Nitrogen regulatory protein P-II from Syntrophus poses a problem of mixed chemistry. The site spans strands, loops and a helix, with greasy side chains lying among charged ones. A binder must cover the former while leaving the latter, and any exposed backbone, paired with water or with a partner of its own.

Target sequence: MMKMLMIVYAETVDQDVMAALAQVDIKKFIKMERVMGRSPEIENMAQEGSIYWTEKYILLMLAVKDEEVQNVTDMFRKLKKEHPVKGGYHVFVVPMEQLL

Starting minibinder: DLDDLNDGETMIFVIEVERNGKPYPAAILFRPLENGEYPATMTIFASRKELRDYLREKLGDELSDEEIEELVDKILRHYGLENL

In silico complex, binder last:
């Protein structure tokens, strides 16, 4: 049984994420770059005054087996602890079989 | 348990997707449920109006109509979809 992990993080930590994926031997993923989203860390980009959106996120999508989900989420817990970044690491687990 | 990774907040991200070889903006909404699940939905926008209406619905409590239009322009310019 498979789950989809969707992970969003600031592009500045992408090298650390890629290194972590290599350490757990995950080679198959989809990565979308320059993803837009709200960012409280980019408050000094208030050119328009009240909008805090940036295009500096990466969205990573991994299809993982149920029994490996905790290993991958633990990897991101370790990344968060060792390589903290404003904007954080957002990890979402999505059921794949129910989403035709 | 993902409580220490996520803040339990609704989150929206905008990406670009292709549909029949043509690019469109899409929003991914992550909305936490009370049972601890965190479903994601994706909405693909075929027009500027659809994107504007979506952002007004989701962010209208935080942003004025003028700010919504500025965000629409920023998104479409970023993806080169000004003529959507």
């Amino acid at each position: 049984m498979m789950k989809m992990l969707m992970i969003v993080y600031a592009e500045t930590v992408d090298q650390d994420v890629m290194a972590a994926l290599a350490q757990v031997d995950i080679k198959k993923f989809i990565k979308m770059e320059r993803v837009m989203g709200r960012s409280p860390e980019i408050e000094n980009m208030a050119q328009e005054g009240s909008i805090y959106w940036t295009e500096k996120y990466i969205l990573l999508m991994l299809a993982v087996k149920d029994e490996e989900v905790q290993n991958v989420t633990d990897m991101f817990r370790k990344l968060k602890k060792e390589h903290p970044v404003k904007g954080g690491y957002h990890v979402f687990v999505v059921p794949m079989e129910q989403l035709l | 348990d993902l409580d220490d990774l996520n803040d339990g907040e609704t989150m929206i991200f905008v990406i670009e997707v292709e549909r029949n070889g043509k690019p469109y903006p899409a929003a991914i909404l992550f909305r936490p449920l009370e049972n601890g699940e965190y479903p994601a939905t994706m909405t693909i926008f075929a027009s500027r109006k659809e994107l504007r209406d979506y952002l007004r619905e989701k962010l209208g409590d935080e942003l004025s109509d003028e700010e919504i239009e500025e965000l629409v322009d920023k998104i479409l310019r970023h993806y080169g979809l000004e003529n959507l």

All structures and all shifts in binding here come from computation, not measurement. Each variant is built on the reference, the best design so far, and compared with it. Changes are always in the binder.

## Variant 1: Val14 and Ile75

Does glutamate in place of Val14, with alanine in place of Ile75, compromise binding?

Result: Yes, predicted binding falls sharply, and no reliable pose emerges. In the reference, strand residue Val14 rests against target Trp53 and pairs backbones with target Met36, which helical Ile75 also touches. Adding charge and removing bulk could each spoil this greasy contact.

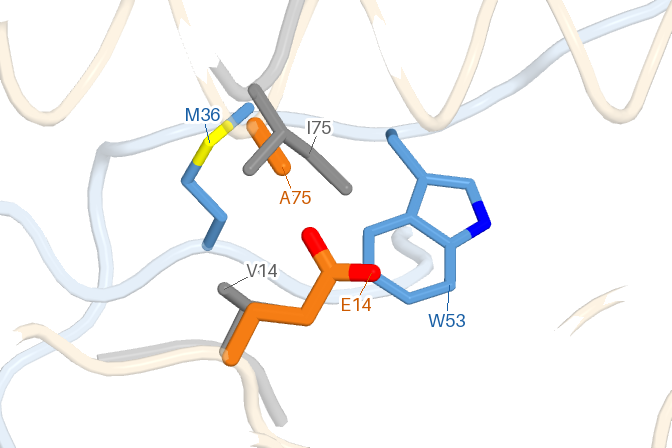
Glutamate at 14 and alanine at 75, overlaid on the reference pose by target Met36 and Trp53, with old side chains gray, new ones orange and target residues blue. Each close-up shows one of several predicted models, with close polar atoms joined by dashes; the discussion ignores those that don't recur across predictions.

## Variant 2: Phe13 and Glu70

Does serine in place of Phe13, with methionine in place of Glu70, cost us anything?

Result: Yes, binding is predicted to weaken, and the pose becomes uncertain. Phe13 reaches from the first strand to target Val8, Val35, Gly37 and Phe92, a surface serine cannot cover. Helical Glu70 only grazes the target, so the missing ring is the likelier cause.

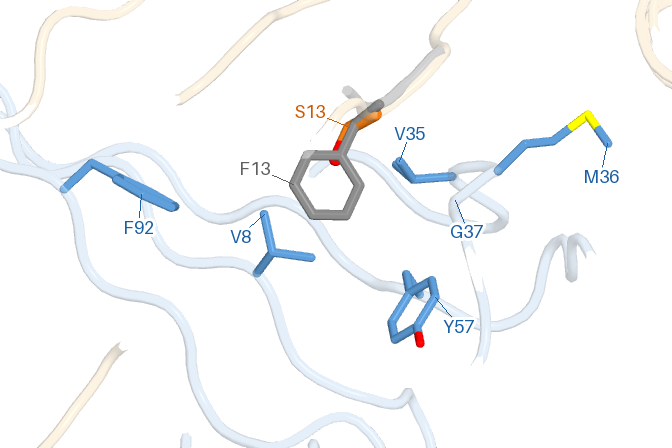
Serine at 13 near target Val8, Val35 and Phe92.

## Variant 3: Leu2 and Tyr79

Is isoleucine in place of Leu2, with tryptophan in place of Tyr79, deleterious?

Result: Yes, deleterious in the prediction, with no dependable pose. Leu2, near the chain's start, touches target Thr73; helical Tyr79 lies against target Met36. The larger ring may fit poorly, but neither change is tested alone.

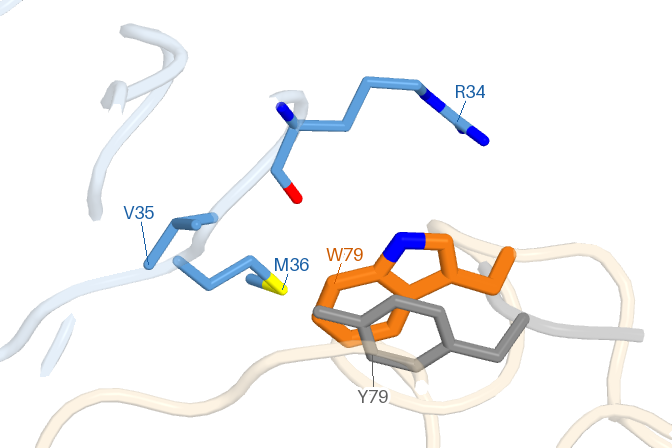
Tryptophan at 79 near target Arg34, Val35 and Met36.

## Variant 4: Val14 and Leu63

Rate tryptophan in place of both Val14 and Leu63: helps, hurts, or neutral?

Result: Neutral, as modelled. Trp14 keeps the backbone bond and leans on target Met36 instead of Trp53. Loop position 63 leaves target Ile51, while binder Ile12 loses target Trp53 and binder Glu62 its salt bridge to target Arg38. New packing may offset these losses.

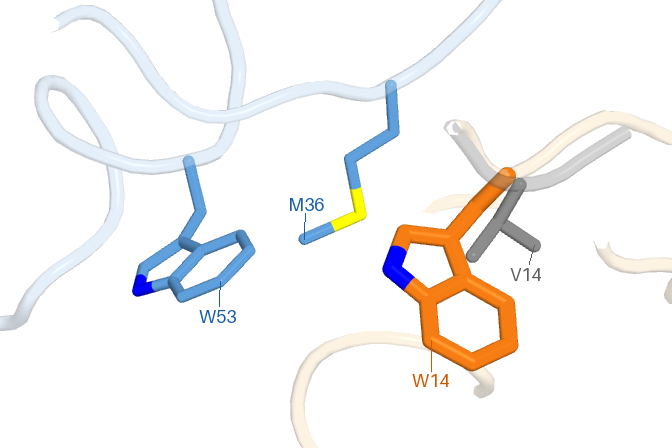
Tryptophan at 14 near target Met36 and Trp53.

## Variant 5: Ile15

How should threonine in place of Ile15 rank against the reference?

Result: Level in predicted binding. This strand position keeps target Met32 but loses Val35, while binder Leu5 gains target Thr73 and a backbone bond to Val91. A smaller, partly polar side chain seems tolerable.

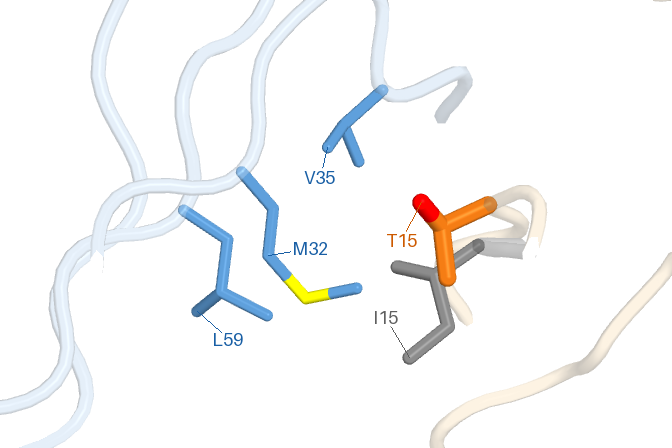
Threonine at 15 near target Met32, Val35 and Leu59.

## Variant 6: Ile28 and His78

Does valine in place of Ile28, with lysine in place of His78, favour binding or disfavour it?

Result: The prediction strongly disfavours it and leaves the pose unresolved. Helical His78 hydrogen-bonds to target Arg34 and touches Met36 and Glu55. Lysine might be repelled by that arginine, though trimming strand residue Ile28, scarcely in contact with the target, could disturb the fold.

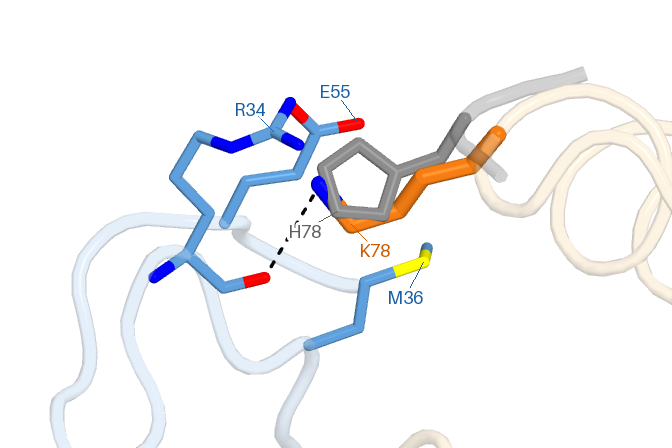
Lysine at 78 near target Arg34, Met36 and Glu55.

## Variant 7: Ile12 and Glu70

Does lysine in place of Ile12, with aspartate in place of Glu70, compromise binding?

Result: Yes, computed binding drops, with no trustworthy pose. Strand residue Ile12 lies against target Trp53, where a charge may be awkward. Aspartate is also a poorer helix former than glutamate, so either could contribute.

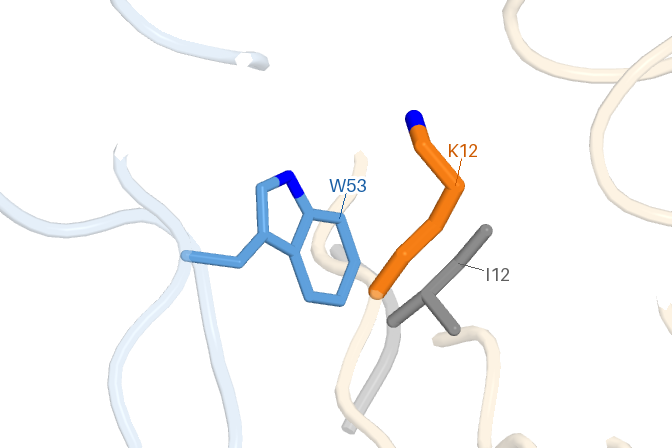
Lysine at 12 near target Trp53.

## Variant 8: Met11

Does histidine in place of Met11 cost us anything?

Result: No, it brings a large predicted gain and becomes the reference. This strand position keeps target Phe92 but releases His90, which binder Phe13 now reaches. Binder Leu5 gains target Thr73, and binder Glu37 forms a salt bridge with target Lys3. The compact, polar ring may let its neighbours settle closer.

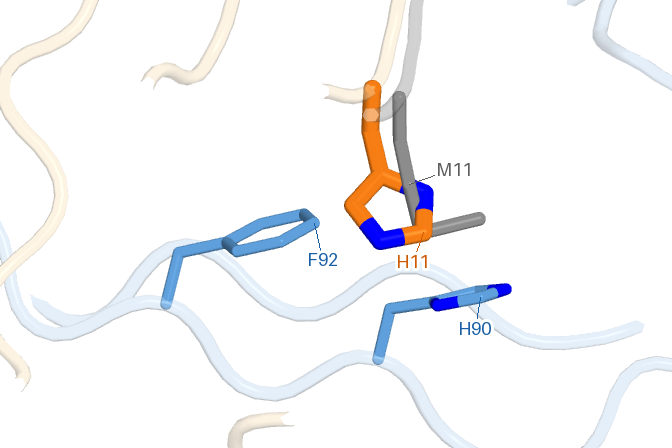
Histidine at 11 near target His90 and Phe92.

## Variant 9: His11 and His78

Is asparagine in place of His11, with phenylalanine in place of His78, deleterious?

Result: No, it is predicted to be neutral. Asn11 still touches target Phe92, suggesting that a ring is optional there. Phe78 keeps target Arg34 and Met36 but loses Glu55 and a hydrogen bond. Binder Asn6 and Tyr79 add packing on target Phe92 and Arg34 respectively, perhaps compensating.

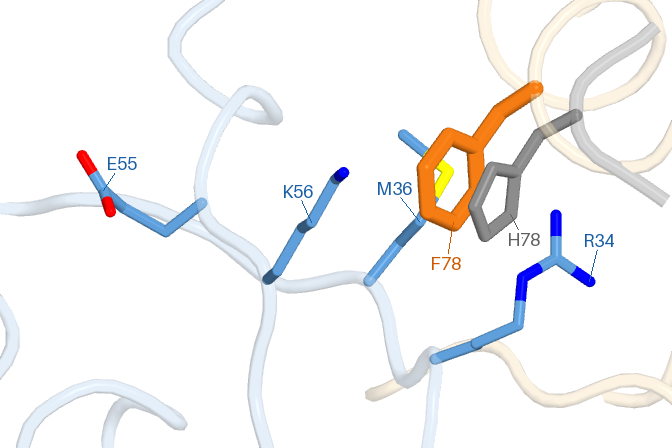
Phenylalanine at 78 near target Arg34, Met36, Glu55 and Lys56.

## Variant 10: Asp4 and Leu71

Rate glutamate in place of Asp4, with tryptophan in place of Leu71: helps, hurts, or neutral?

Result: Hurts, by prediction. Loop position 4 loses its salt bridge to target Arg77. Helical position 71 moves from target Trp53 to Arg38 and Tyr52, and binder Ile12, Val14 and Leu59 also lose Trp53. The bulky newcomer may displace that ring, though the broken bridge could matter too.

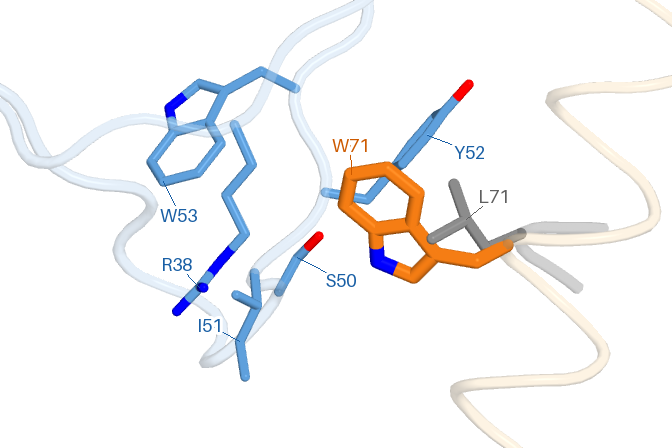
Tryptophan at 71 near target Arg38, Tyr52 and Trp53.

## Variant 11: Leu5

How should asparagine in place of Leu5 rank against the reference?

Result: Level, as computed. Leucine reaches from its loop to target Thr73, Phe76, Arg77 and Val91. Asparagine lies along target His90, Val91 and Phe92, bonding to the Val91 backbone, while binder Asp4 gains a salt bridge to target Lys80. Polar contacts apparently replace greasy ones.

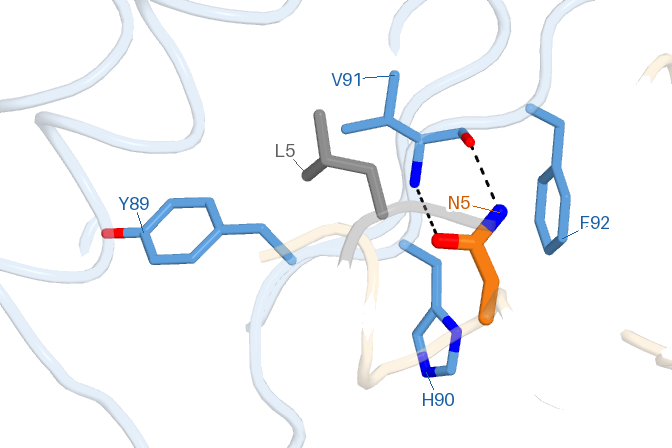
Asparagine at 5 near target His90, Val91 and Phe92, with the old binder overlaid on the new pose.

## Variant 12: Phe13 and Glu37

Does valine in place of Phe13, with glutamine in place of Glu37, favour binding or disfavour it?

Result: It is heavily disfavoured in the model, with no credible pose. Valine is greasy but probably too short for Phe13's contacts, now including target Tyr57 and His90. Glutamine, on the third strand, also removes the charge paired with target Lys3, so the blame may be shared.

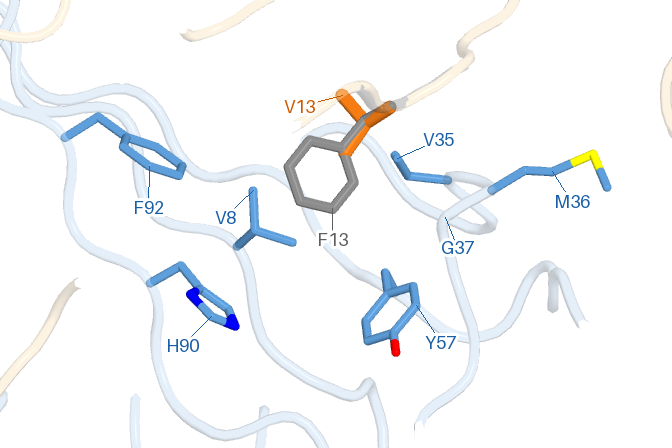
Valine at 13 near target Val8, Val35, Tyr57, His90 and Phe92.

## Variant 13: Glu70 and Tyr79

Does aspartate in place of Glu70, with glutamine in place of Tyr79, compromise binding?

Result: Yes, severely in the prediction, and the pose is unsettled. Tyr79 covers target Met36 and bonds to the Arg34 backbone; glutamine lacks its broad ring. Position 70 has no lasting contact, but aspartate there also accompanied variant 7's decline.

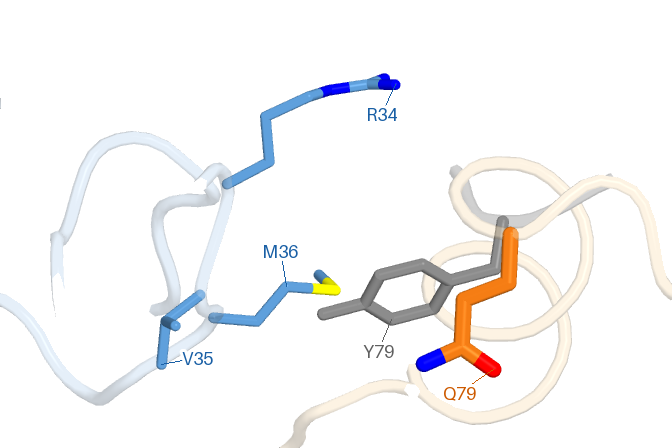
Glutamine at 79 near target Arg34, Val35 and Met36.

## Variant 14: Glu62 and Glu70

Does histidine in place of Glu62, with glutamine in place of Glu70, cost us anything?

Result: No cost; predicted binding holds. Helical position 62 gives up its salt bridge to target Arg38, and Gln70 merely brushes target Ile51. That bridge appears dispensable.

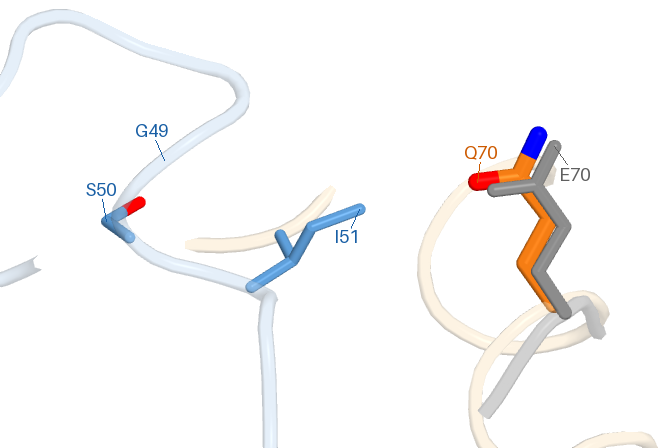
Glutamine at 70 near target Gly49, Ser50 and Ile51.

## Variant 15: Glu70 and His78

Is alanine in place of Glu70, with glutamate in place of His78, deleterious?

Result: No; it is predicted to be advantageous, and both changes carry forward. Ala70 makes no lasting contact but may steady its helix. Glu78 keeps target Met36 and a backbone bond to Arg34, yet sits near the like charge of target Glu55. Binder Glu16 gains a salt bridge to target Arg34, while binder Phe13 loses target His90. These mixed contacts cannot assign the credit.

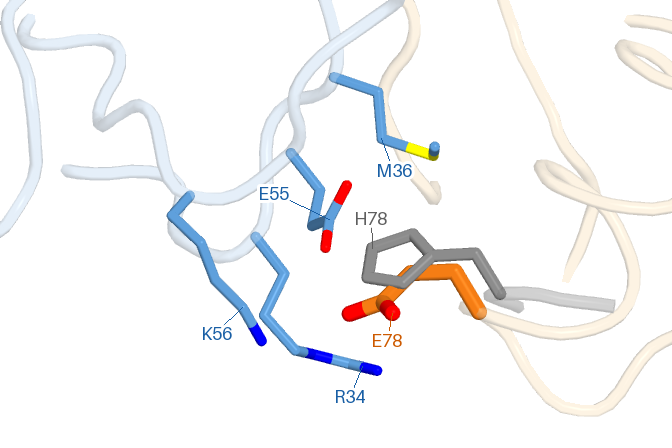
Glutamate at 78 near target Arg34, Met36, Glu55 and Lys56.

## Variant 16: Ile12 and Asp53

Rate proline in place of Ile12, with glutamate in place of Asp53: helps, hurts, or neutral?

Result: Hurts badly in the model, which finds no reliable pose. Proline lacks a backbone NH and may distort the strand carrying Phe13 and Val14, besides altering the contact with target Trp53. The binder's helical Asp53 has no lasting target contact and is less suspect.

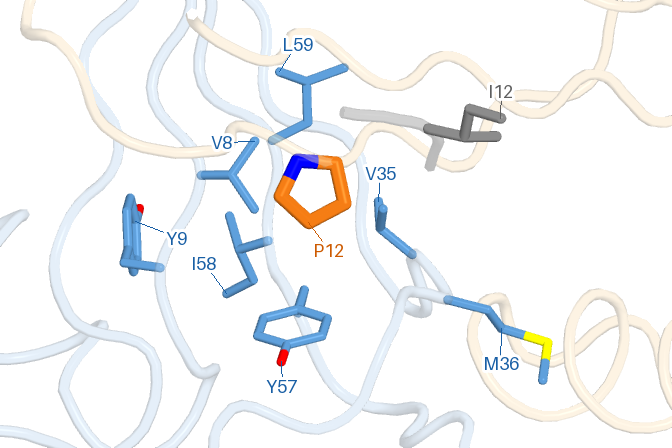
Proline at 12, overlaid on the reference pose near target Val8, Val35, Met36 and Tyr57.

## Variant 17: Tyr38 and Leu59

How should aspartate in place of Tyr38, with asparagine in place of Leu59, rank against the reference?

Result: Far below it in predicted binding. Strand position 38 loses target Phe92 and its backbone pairing with Val93. Helical position 59 leaves target Trp53 and only skims Arg38. Binder Leu5 and Lys74 also lose packing, though Phe13 regains target His90. Small polar groups seem poor partners for these target rings.

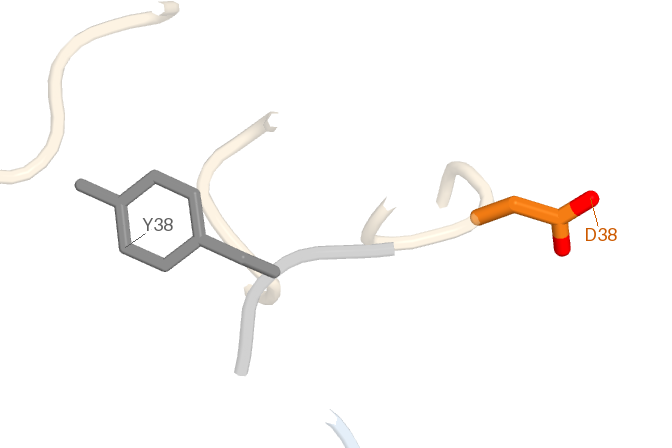
Aspartate at 38, with the old binder overlaid on the new pose and no target residue near enough to draw.

## Variant 18: Pro39 and Leu59

Does alanine in place of Pro39, with tyrosine in place of Leu59, favour binding or disfavour it?

Result: The prediction favours it, and both changes join the reference. Tyr59 keeps target Trp53, now ring against ring, although binder Ile12 loses it. Strand position 39 releases target Pro95, which binder Leu33 picks up, and binder Phe13 regains target His90. Aromatic packing or a freer strand could explain the gain.

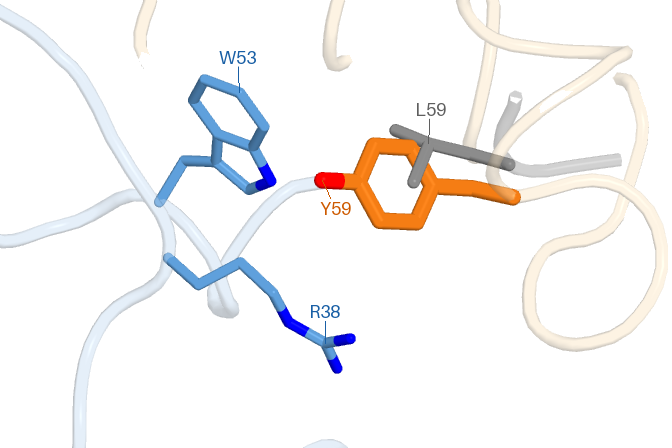
Tyrosine at 59 near target Arg38 and Trp53.

## Variant 19: Ile15 and Tyr38

Does leucine in place of Ile15, with phenylalanine in place of Tyr38, compromise binding?

Result: No, it matches the reference in the prediction. Leu15 keeps target Met32 without Val35, and binder Ile28 gains target Met6. Phe38 preserves the contacts with target Phe92 and Val93, suggesting the hydroxyl is unnecessary.

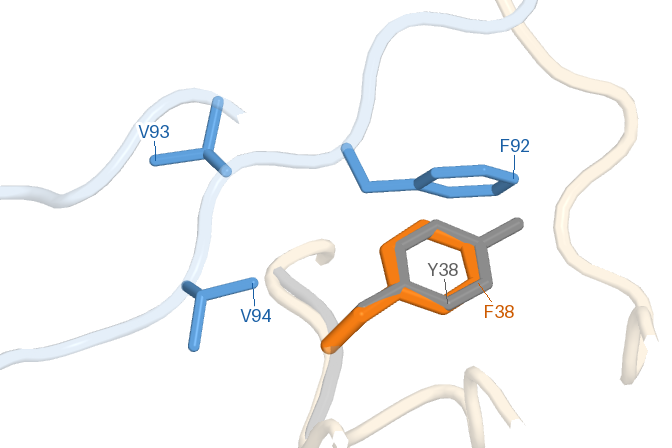
Phenylalanine at 38 near target Phe92, Val93 and Val94.

## What the target wants

The best design is variant 18, carrying His11, Ala39, Tyr59, Ala70 and Glu78. It is predicted to bind far better than the start, with a confidently modelled interface.

Final sequence: DLDDLNDGETHIFVIEVERNGKPYPAAILFRPLENGEYAATMTIFASRKELRDYLREKYGDELSDEEIEALVDKILREYGLENL

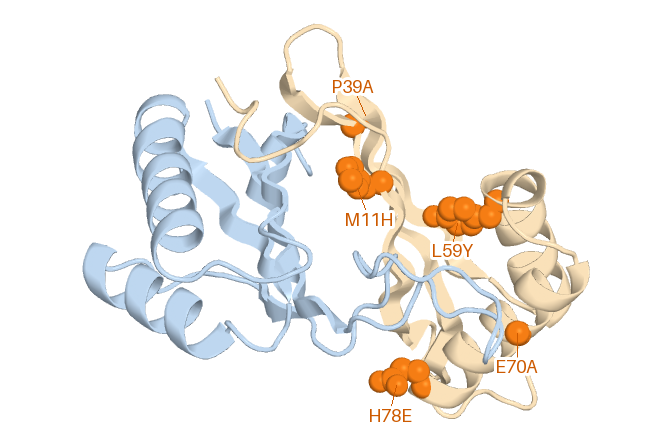
The final complex, with the target pale blue, the binder pale orange and side chains that differ from the start as orange spheres.

The predictions favour greasy and aromatic contacts anchored by backbone bonds, from binder positions 5, 14 and 38 to target Val91, Met36 and Val93 respectively. Around target Phe92, they favour phenylalanine at binder position 13, a ring at 38 and a compact polar residue at 11, where histidine is the one gain traced to a single change. Target Trp53 and Met36 suit binder Val14, Tyr59, Leu71, Ile75 and Tyr79.

Acids complete the modelled interface: binder Asp4, Glu16, Glu37 and Glu78 pair with target Arg77, Arg34, Lys3 and Lys56 respectively. Binder positions 5, 15 and 62 allow some latitude.

The predictions discourage shrinking binder Phe13 or Ile75, charge at 12 or 14, proline at 12, small polar residues at 38 or 59, tryptophan at 71, lysine at 78, and tryptophan or glutamine at 79. Each was tried alongside another change, so these cautions are inferences.